# Variants of a nanobody against a Leptospira PF08922 domain protein

The target was a PF08922 domain protein from Leptospira.

Target sequence, possibly one domain of the protein: MNSVTIQFQATVWIYPGKGGWHFLTLPVKISKEIRTILDKTHRSWGMIPVLAKIGITSWNTSIFPEKNSIKYVLPLKANVRKKEKITVNQKVRVSITIQF

Starting nanobody, numbered sequentially rather than by an antibody scheme: QVQLVESGGGLVQAGGSLRLSCAASGFTVDDFAVGWYRQAPGKQRELVAAILSFGGRLSGDSVKGRFTISRGNAKNTVYLQMNSLSVEDTAVYYCARSKLPYGTMLSPSDAGYWGQGTQVTVSS

In silico complex, binder last:
Amino acid sequence: MNSVTIQFQATVWIYPGKGGWHFLTLPVKISKEIRTILDKTHRSWGMIPVLAKIGITSWNTSIFPEKNSIKYVLPLKANVRKKEKITVNQKVRVSITIQF
Amino acid sequence: QVQLVESGGGLVQAGGSLRLSCAASGFTVDDFAVGWYRQAPGKQRELVAAILSFGGRLSGDSVKGRFTISRGNAKNTVYLQMNSLSVEDTAVYYCARSKLPYGTMLSPSDAGYWGQGTQVTVSS
Repeated sequence: MNSVTIQFQATVWIYPGKGGWHFLTLPVKISKEIRTILDKTHRSWGMIPVLAKIGITSWNTSIFPEKNSIKYVLPLKANVRKKEKITVNQKVRVSITIQF
Repeated sequence: QVQLVESGGGLVQAGGSLRLSCAASGFTVDDFAVGWYRQAPGKQRELVAAILSFGGRLSGDSVKGRFTISRGNAKNTVYLQMNSLSVEDTAVYYCARSKLPYGTMLSPSDAGYWGQGTQVTVSS
């Protein structure tokens, strides 16, 4: 399968509600670039499986469309945050790889 | 007016490395998708790697992370670093640019401009 790798920076935020889920929001330009690839490969704009990497830590997860937005969000698992010492309001650099 | 000039091809032993360059004129390389396709004798052109306007890096399945694409905006040039070369990498390598600025995905039908090609030959 062909792939695309995208790097971006974003600030960690917490979803209000149960569970204390931490997220990064993908920038608009990056989110649009992903949607163009999905359209060209005849895929919907829904959930996308990704290999994510911050620092030395890689993990399999998905990015999700943000409600009422063209942007995607990336969840940050507790174990990744612990290993990379990531806290809310921190700006982090992340790469994601999408197979298509 | 738009011109793509490949360089850096040649003969290399298996296991070796080559670096291809695609010098662009008539447009700014970070305004478009620019990348590399290759064609071996008797085969269709296939995606090798491309870099998108906002920095996404496409990679073809056949190269499996052995090749790294980059761009040097100061020289308006896109580079392909090819490592761990094998006989199966023997092909003509073509630089290509997307038809439209921003957001056009590189496939052969998405390309509006092609370079002349540079031969890469890997010997055993």

All structures were computed, and each effect came from comparing predicted interfaces rather than from measurement.

## L58Y and D110S

The starting nanobody served as the first template, the best design so far. Its CDR2 residue L58 lay against target V4, and its CDR3 residue D110 formed a salt bridge with target K40. When L58Y with D110S was compared with the template, the advantage in predicted binding went to the template by a wide margin.

The variant could not be placed reliably on the target. Crowding by tyrosine, loss of the charge pair, or both may have been responsible.

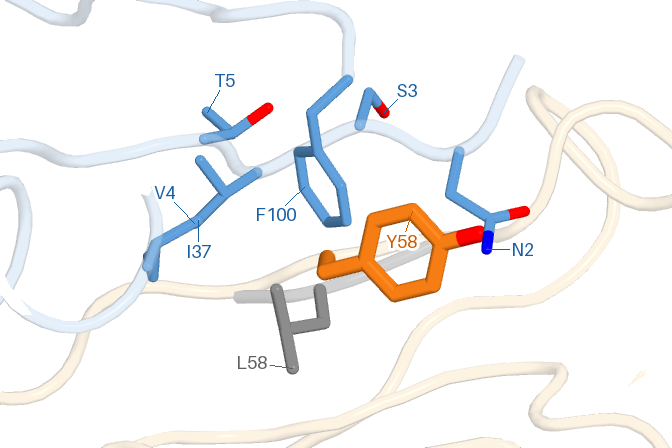
L58Y overlaid on the template's pose, with the old side chain gray, the new one orange, and target residues, including V4, I37 and F100, blue. The close-ups each come from a single predicted structure, whose polar contacts are dashed; only those that persist from model to model count as bonds in the text.

## G56Y

This swap put tyrosine in place of binder G56, whose backbone hydrogen-bonded to target E33. Predicted binding moved steeply downward.

No dependable complex emerged. Glycine fits tight spaces and unusual backbone angles, and a large ring probably did not suit this part of CDR2.

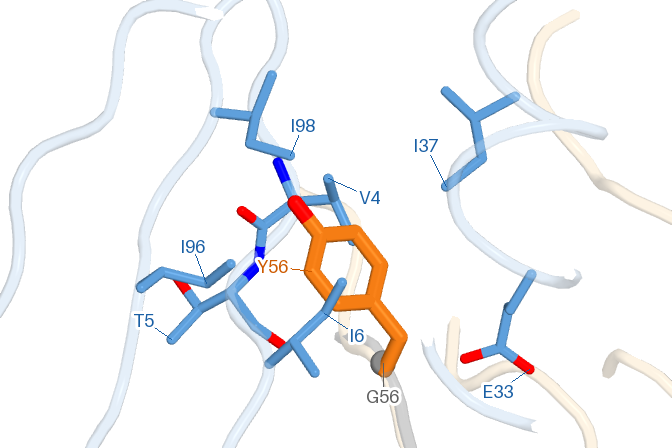
G56Y overlaid on the template's pose near target V4, I6, E33 and I37.

## F54M

Binder F54 rested against target K29 and E33, with a backbone hydrogen bond to the latter. For the F54M variant, the interface was predicted to bind far worse.

Its position on the target was uncertain, so contacts could not explain the loss. A flexible hydrophobic chain was apparently no substitute for the ring.

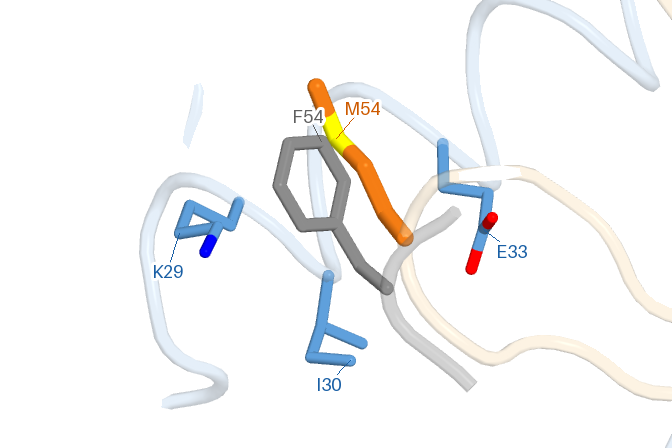
F54M beside target K29, I30 and E33.

## F54P

The same phenylalanine, lying on the target helix at K29 and E33, was next replaced by proline. The prediction marked F54P as probably much looser than the template.

No clear binding mode remained. Proline lacks an amide hydrogen and restricts the backbone, either of which could have disrupted the bond to target E33.

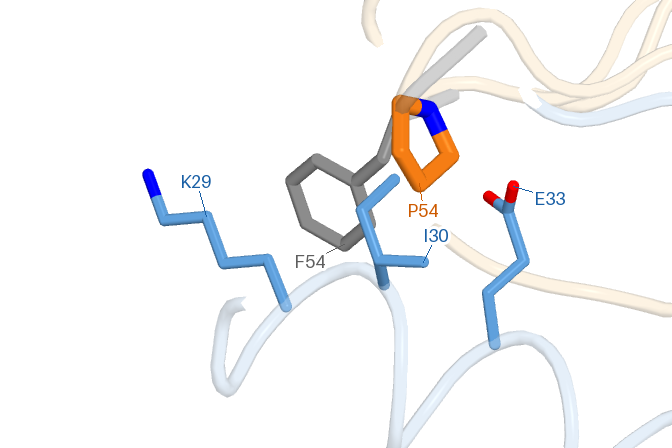
F54P overlaid on the template's pose beside target K29, I30 and E33.

## D110W

Tryptophan replaced the binder aspartate that paired with target K40. Swapping in D110W left the nanobody a much weaker predicted binder.

The complex was poorly defined. A bulky neutral ring cannot balance lysine's positive charge, so the result suggested that the salt bridge mattered, although size may also have contributed.

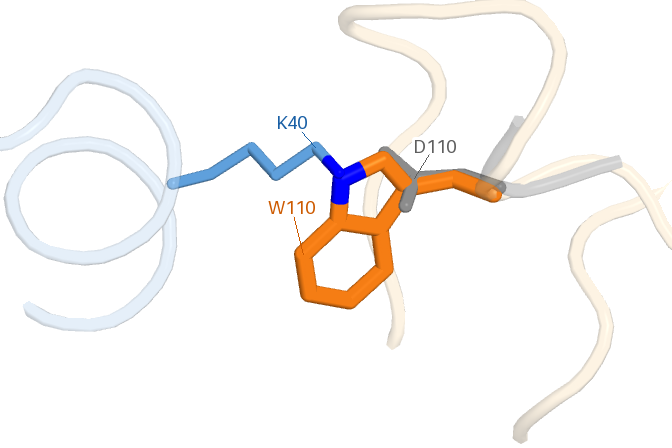
D110W overlaid on the template's pose next to target K40.

## L58G and S59T

These swaps altered binder L58, which touched target V4, and binder S59, which shared a backbone hydrogen bond with target S3. Against the target, this form was predicted to perform far worse than the template.

It found no settled position. Glycine removed a hydrophobic side chain while threonine added a branch beside the paired backbone, and either could have loosened this stretch.

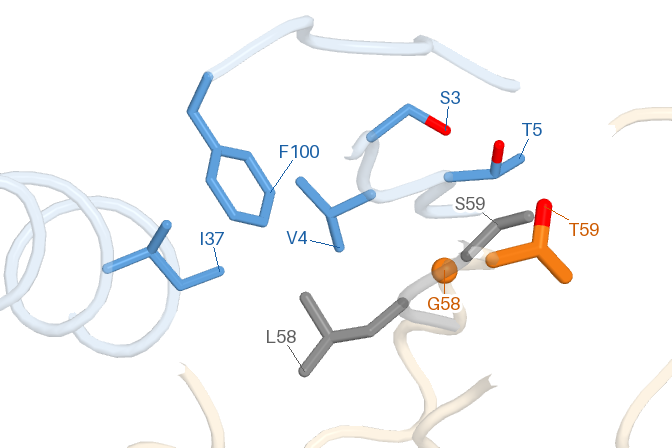
L58G and S59T overlaid on the template's pose along target S3, V4 and T5.

## L52H and G103S

Binder L52 in CDR2 contacted target E33 and I37, whereas G103 in CDR3 had no consistent partner. Between the L52H and G103S variant and the template, computed binding strongly favored the template.

The new contacts could not be trusted. A polar histidine may have been a poor neighbor for target I37, but serine could also have reshaped CDR3.

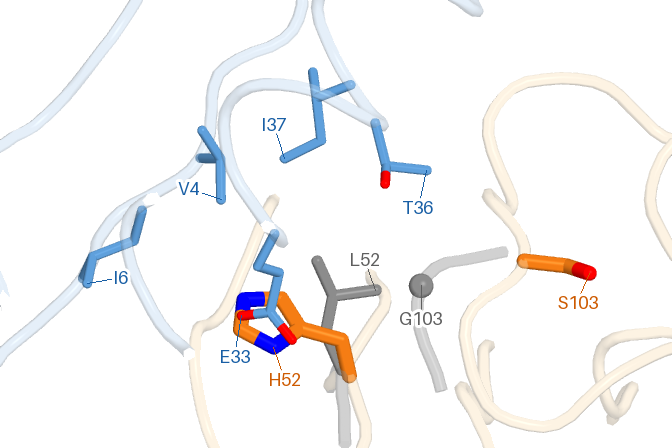
L52H and G103S overlaid on the template's pose near target E33, T36 and I37.

## R57P and G103N

Proline replaced binder R57, whose backbone paired with that of target T5, and asparagine replaced G103, which made no lasting contact. The direction of modelled binding was sharply downward.

No reliable arrangement was found. Proline generally disrupts strand pairing and was a plausible cause, though its effect was not separated from that of G103N.

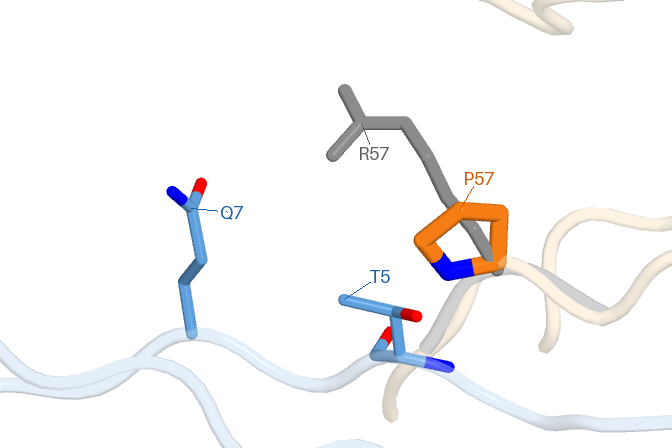
R57P overlaid on the template's pose beside target T5 and Q7.

## L58H and G103N

Here G103N, at the same unengaged glycine, accompanied a histidine in place of the binder leucine that met target V4. The resulting interface was expected to bind far worse.

The nanobody's placement was again doubtful. A polar ring may have suited the valine poorly, but G103N was never tested alone and remained a possible cause.

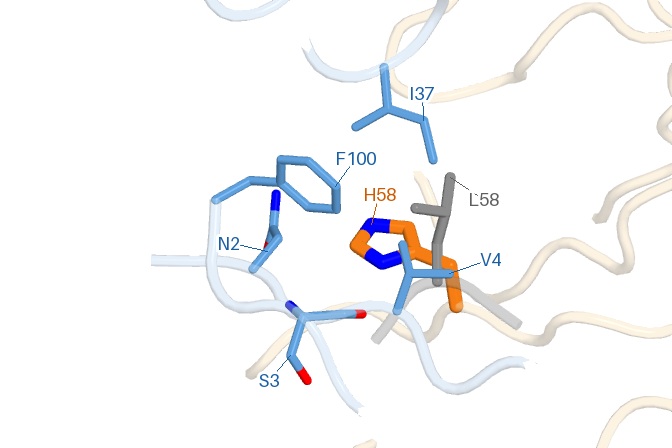
L58H near target V4, I37 and F100.

## T104V

Binder T104 in CDR3, which had no persistent contact with the target, became valine. In the prediction, T104V stood out as probably much tighter than the template, and it became the new template.

V104 settled against target T36 and I37. Valine has nearly the shape of threonine, with a methyl group in place of the hydroxyl. It probably let the loop cover this part of the helix without the cost of stripping water from a polar group.

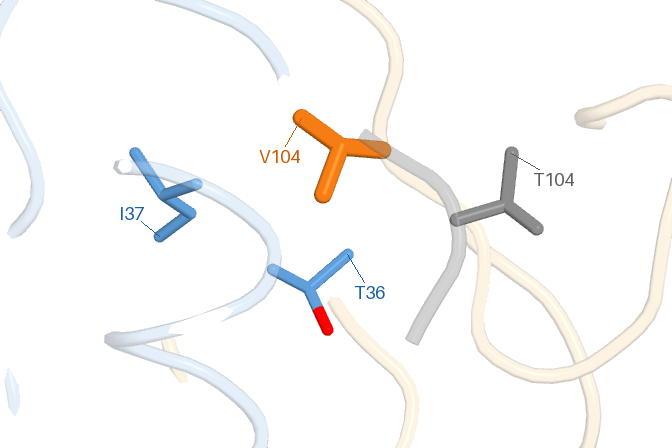
T104V beside target T36 and I37.

## S59R

In the template now carrying V104, binder S59 still bonded through its backbone to target S3. Introducing S59R made the nanobody a weaker predicted binder, and the swap was dropped.

R59 kept the backbone bond, so the contacts did not account for the decline. A long, charged side chain may simply have been harder to accommodate.

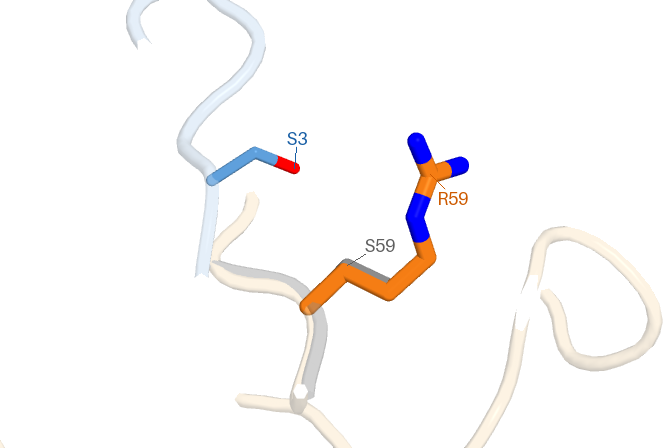
S59R next to target S3.

## F54S

Serine replaced binder F54, removing the ring that lay against target K29 and E33. The F54S form was predicted to perform better than the template and was carried forward with V104.

S54 retained the contact with target K29 and the backbone bond to E33, and added another hydrogen bond to that glutamate. Elsewhere, binder Y102 reached target K29 and binder V104 reached target K40. In exchange, binder L52 left target I37, and binder S53 and G56 lost their backbone bonds to target E33.

A small hydroxyl-bearing residue probably suited the exposed carboxylate in a way that methionine and proline could not, although those were tested before V104 was present.

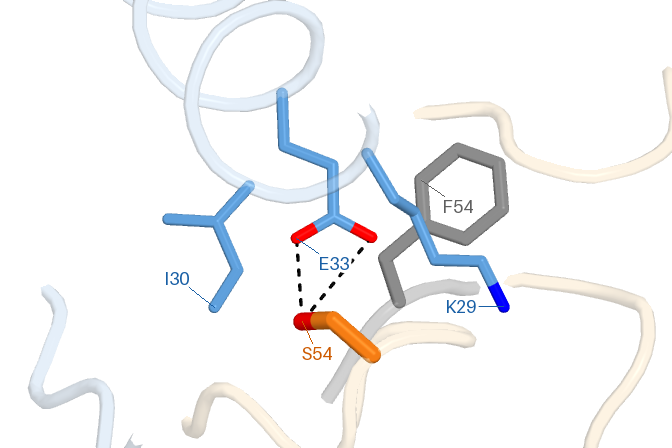
F54S beside target K29, I30 and E33.

## S54N and R57Y

Binder S54 engaged target K29 and E33, while the backbone of binder R57 paired with target T5. With S54N and R57Y set against the template, the predicted advantage lay heavily with the template.

The variant adopted no convincing position. Asparagine may have been too long to reproduce serine's bonding, or tyrosine may have disturbed the strand pairing.

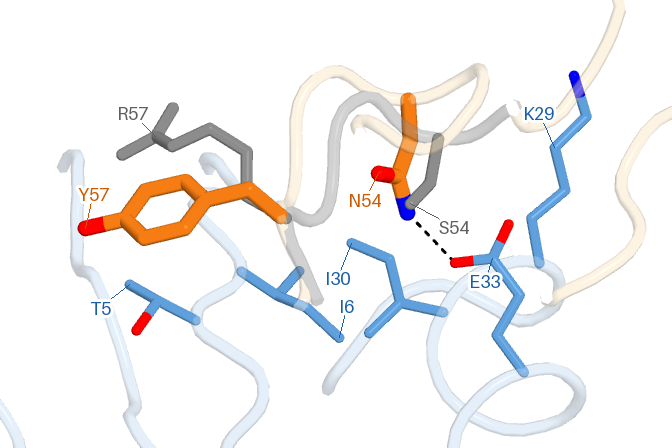
S54N and R57Y near target T5, K29 and E33.

## S59Y

Tyrosine was tried at binder S59, the backbone partner of target S3. Predicted binding shifted downward, and serine stayed.

The backbone bond survived, leaving no lost contact to blame. Together with S59R, the result suggested that this position preferred a small side chain.

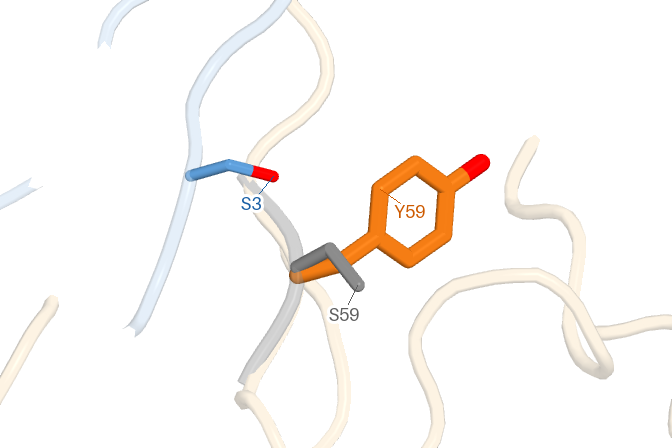
S59Y next to target S3.

## L58I and L106I

Two binder leucines became isoleucines. In the template, L58 touched target V4 and F100, and L106 in CDR3 touched target K40 and F100. For this variant, the interface was predicted to bind better, and both swaps joined the template.

I58 kept the same partners, while I106 kept its own and added target I37. Moving the branch closer to the backbone preserved hydrophobicity and may have improved the fit, but neither swap could be credited alone.

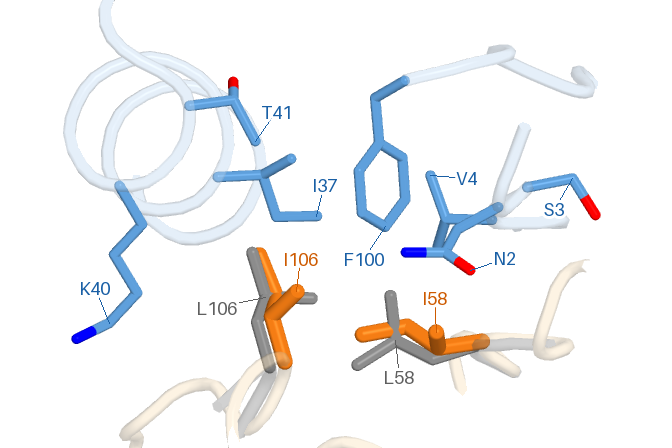
L58I and L106I among target V4, I37, K40 and F100.

## R57T and S59Y

Binder R57 and S59 paired through their backbones with target T5 and S3, respectively. The prediction flagged R57T with S59Y as probably far looser than the template, and neither was kept.

Both backbone bonds persisted, so the contacts left the loss unexplained. S59Y alone had cost less, which hinted at an added penalty from R57T, although the template had changed in between.

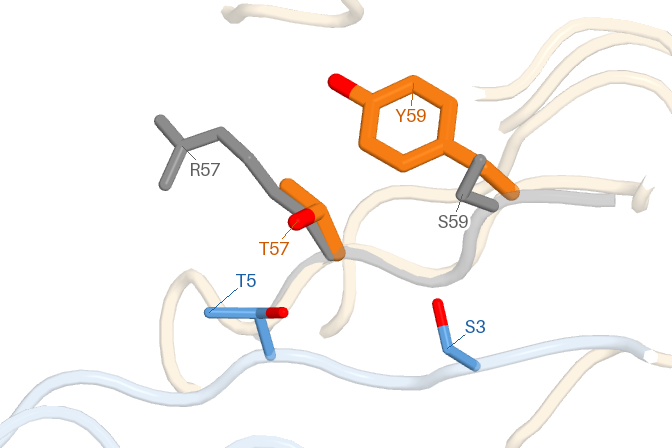
R57T and S59Y beside target S3 and T5.

## The design carrying F54S, L58I, T104V and L106I

The best design overall combined these four swaps. It had a confidently modelled interface and was predicted to bind far better than the starting nanobody.

Final sequence: QVQLVESGGGLVQAGGSLRLSCAASGFTVDDFAVGWYRQAPGKQRELVAAILSSGGRISGDSVKGRFTISRGNAKNTVYLQMNSLSVEDTAVYYCARSKLPYGVMISPSDAGYWGQGTQVTVSS

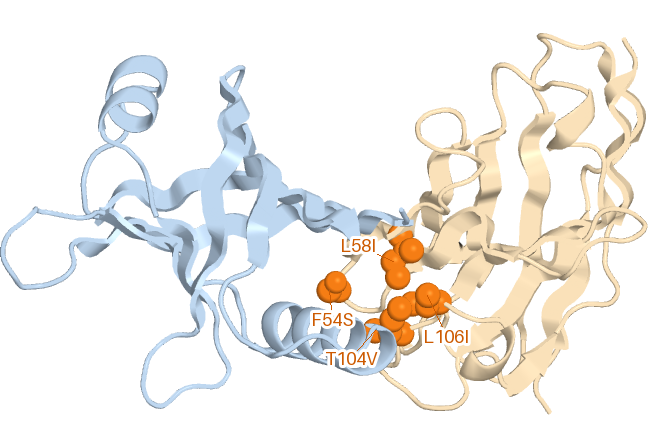
The final complex, with the target pale blue, the binder pale orange, and the side chains changed by F54S, L58I, T104V and L106I as orange spheres.

The predictions favored a binder that paired with the target's N-terminal strand and covered the neighboring helix. Binder R57 and S59 supplied the backbone pairing with target T5 and S3, and framework D61 held target M1 and N2. Branched aliphatic side chains provided much of the packing: binder I58 on target V4 and F100, V104 on target E33, T36, I37 and K40, and I106 on target I37, K40 and F100. Of the single swaps, valine at 104 gave the largest predicted gain.

Around the target's charged residues, the predictions favored serine at binder position 54 to hydrogen-bond with E33, leucine at 52 alongside it, and aspartate at 110 to pair with K40, while binder S53 and Y102 met target K29. They disfavored methionine or proline at binder position 54 and bulky replacements at 56, 59 and 110. On the weaker evidence of paired swaps, they also argued against replacing binder L52, R57 or G103, and against glycine or a ring at position 58.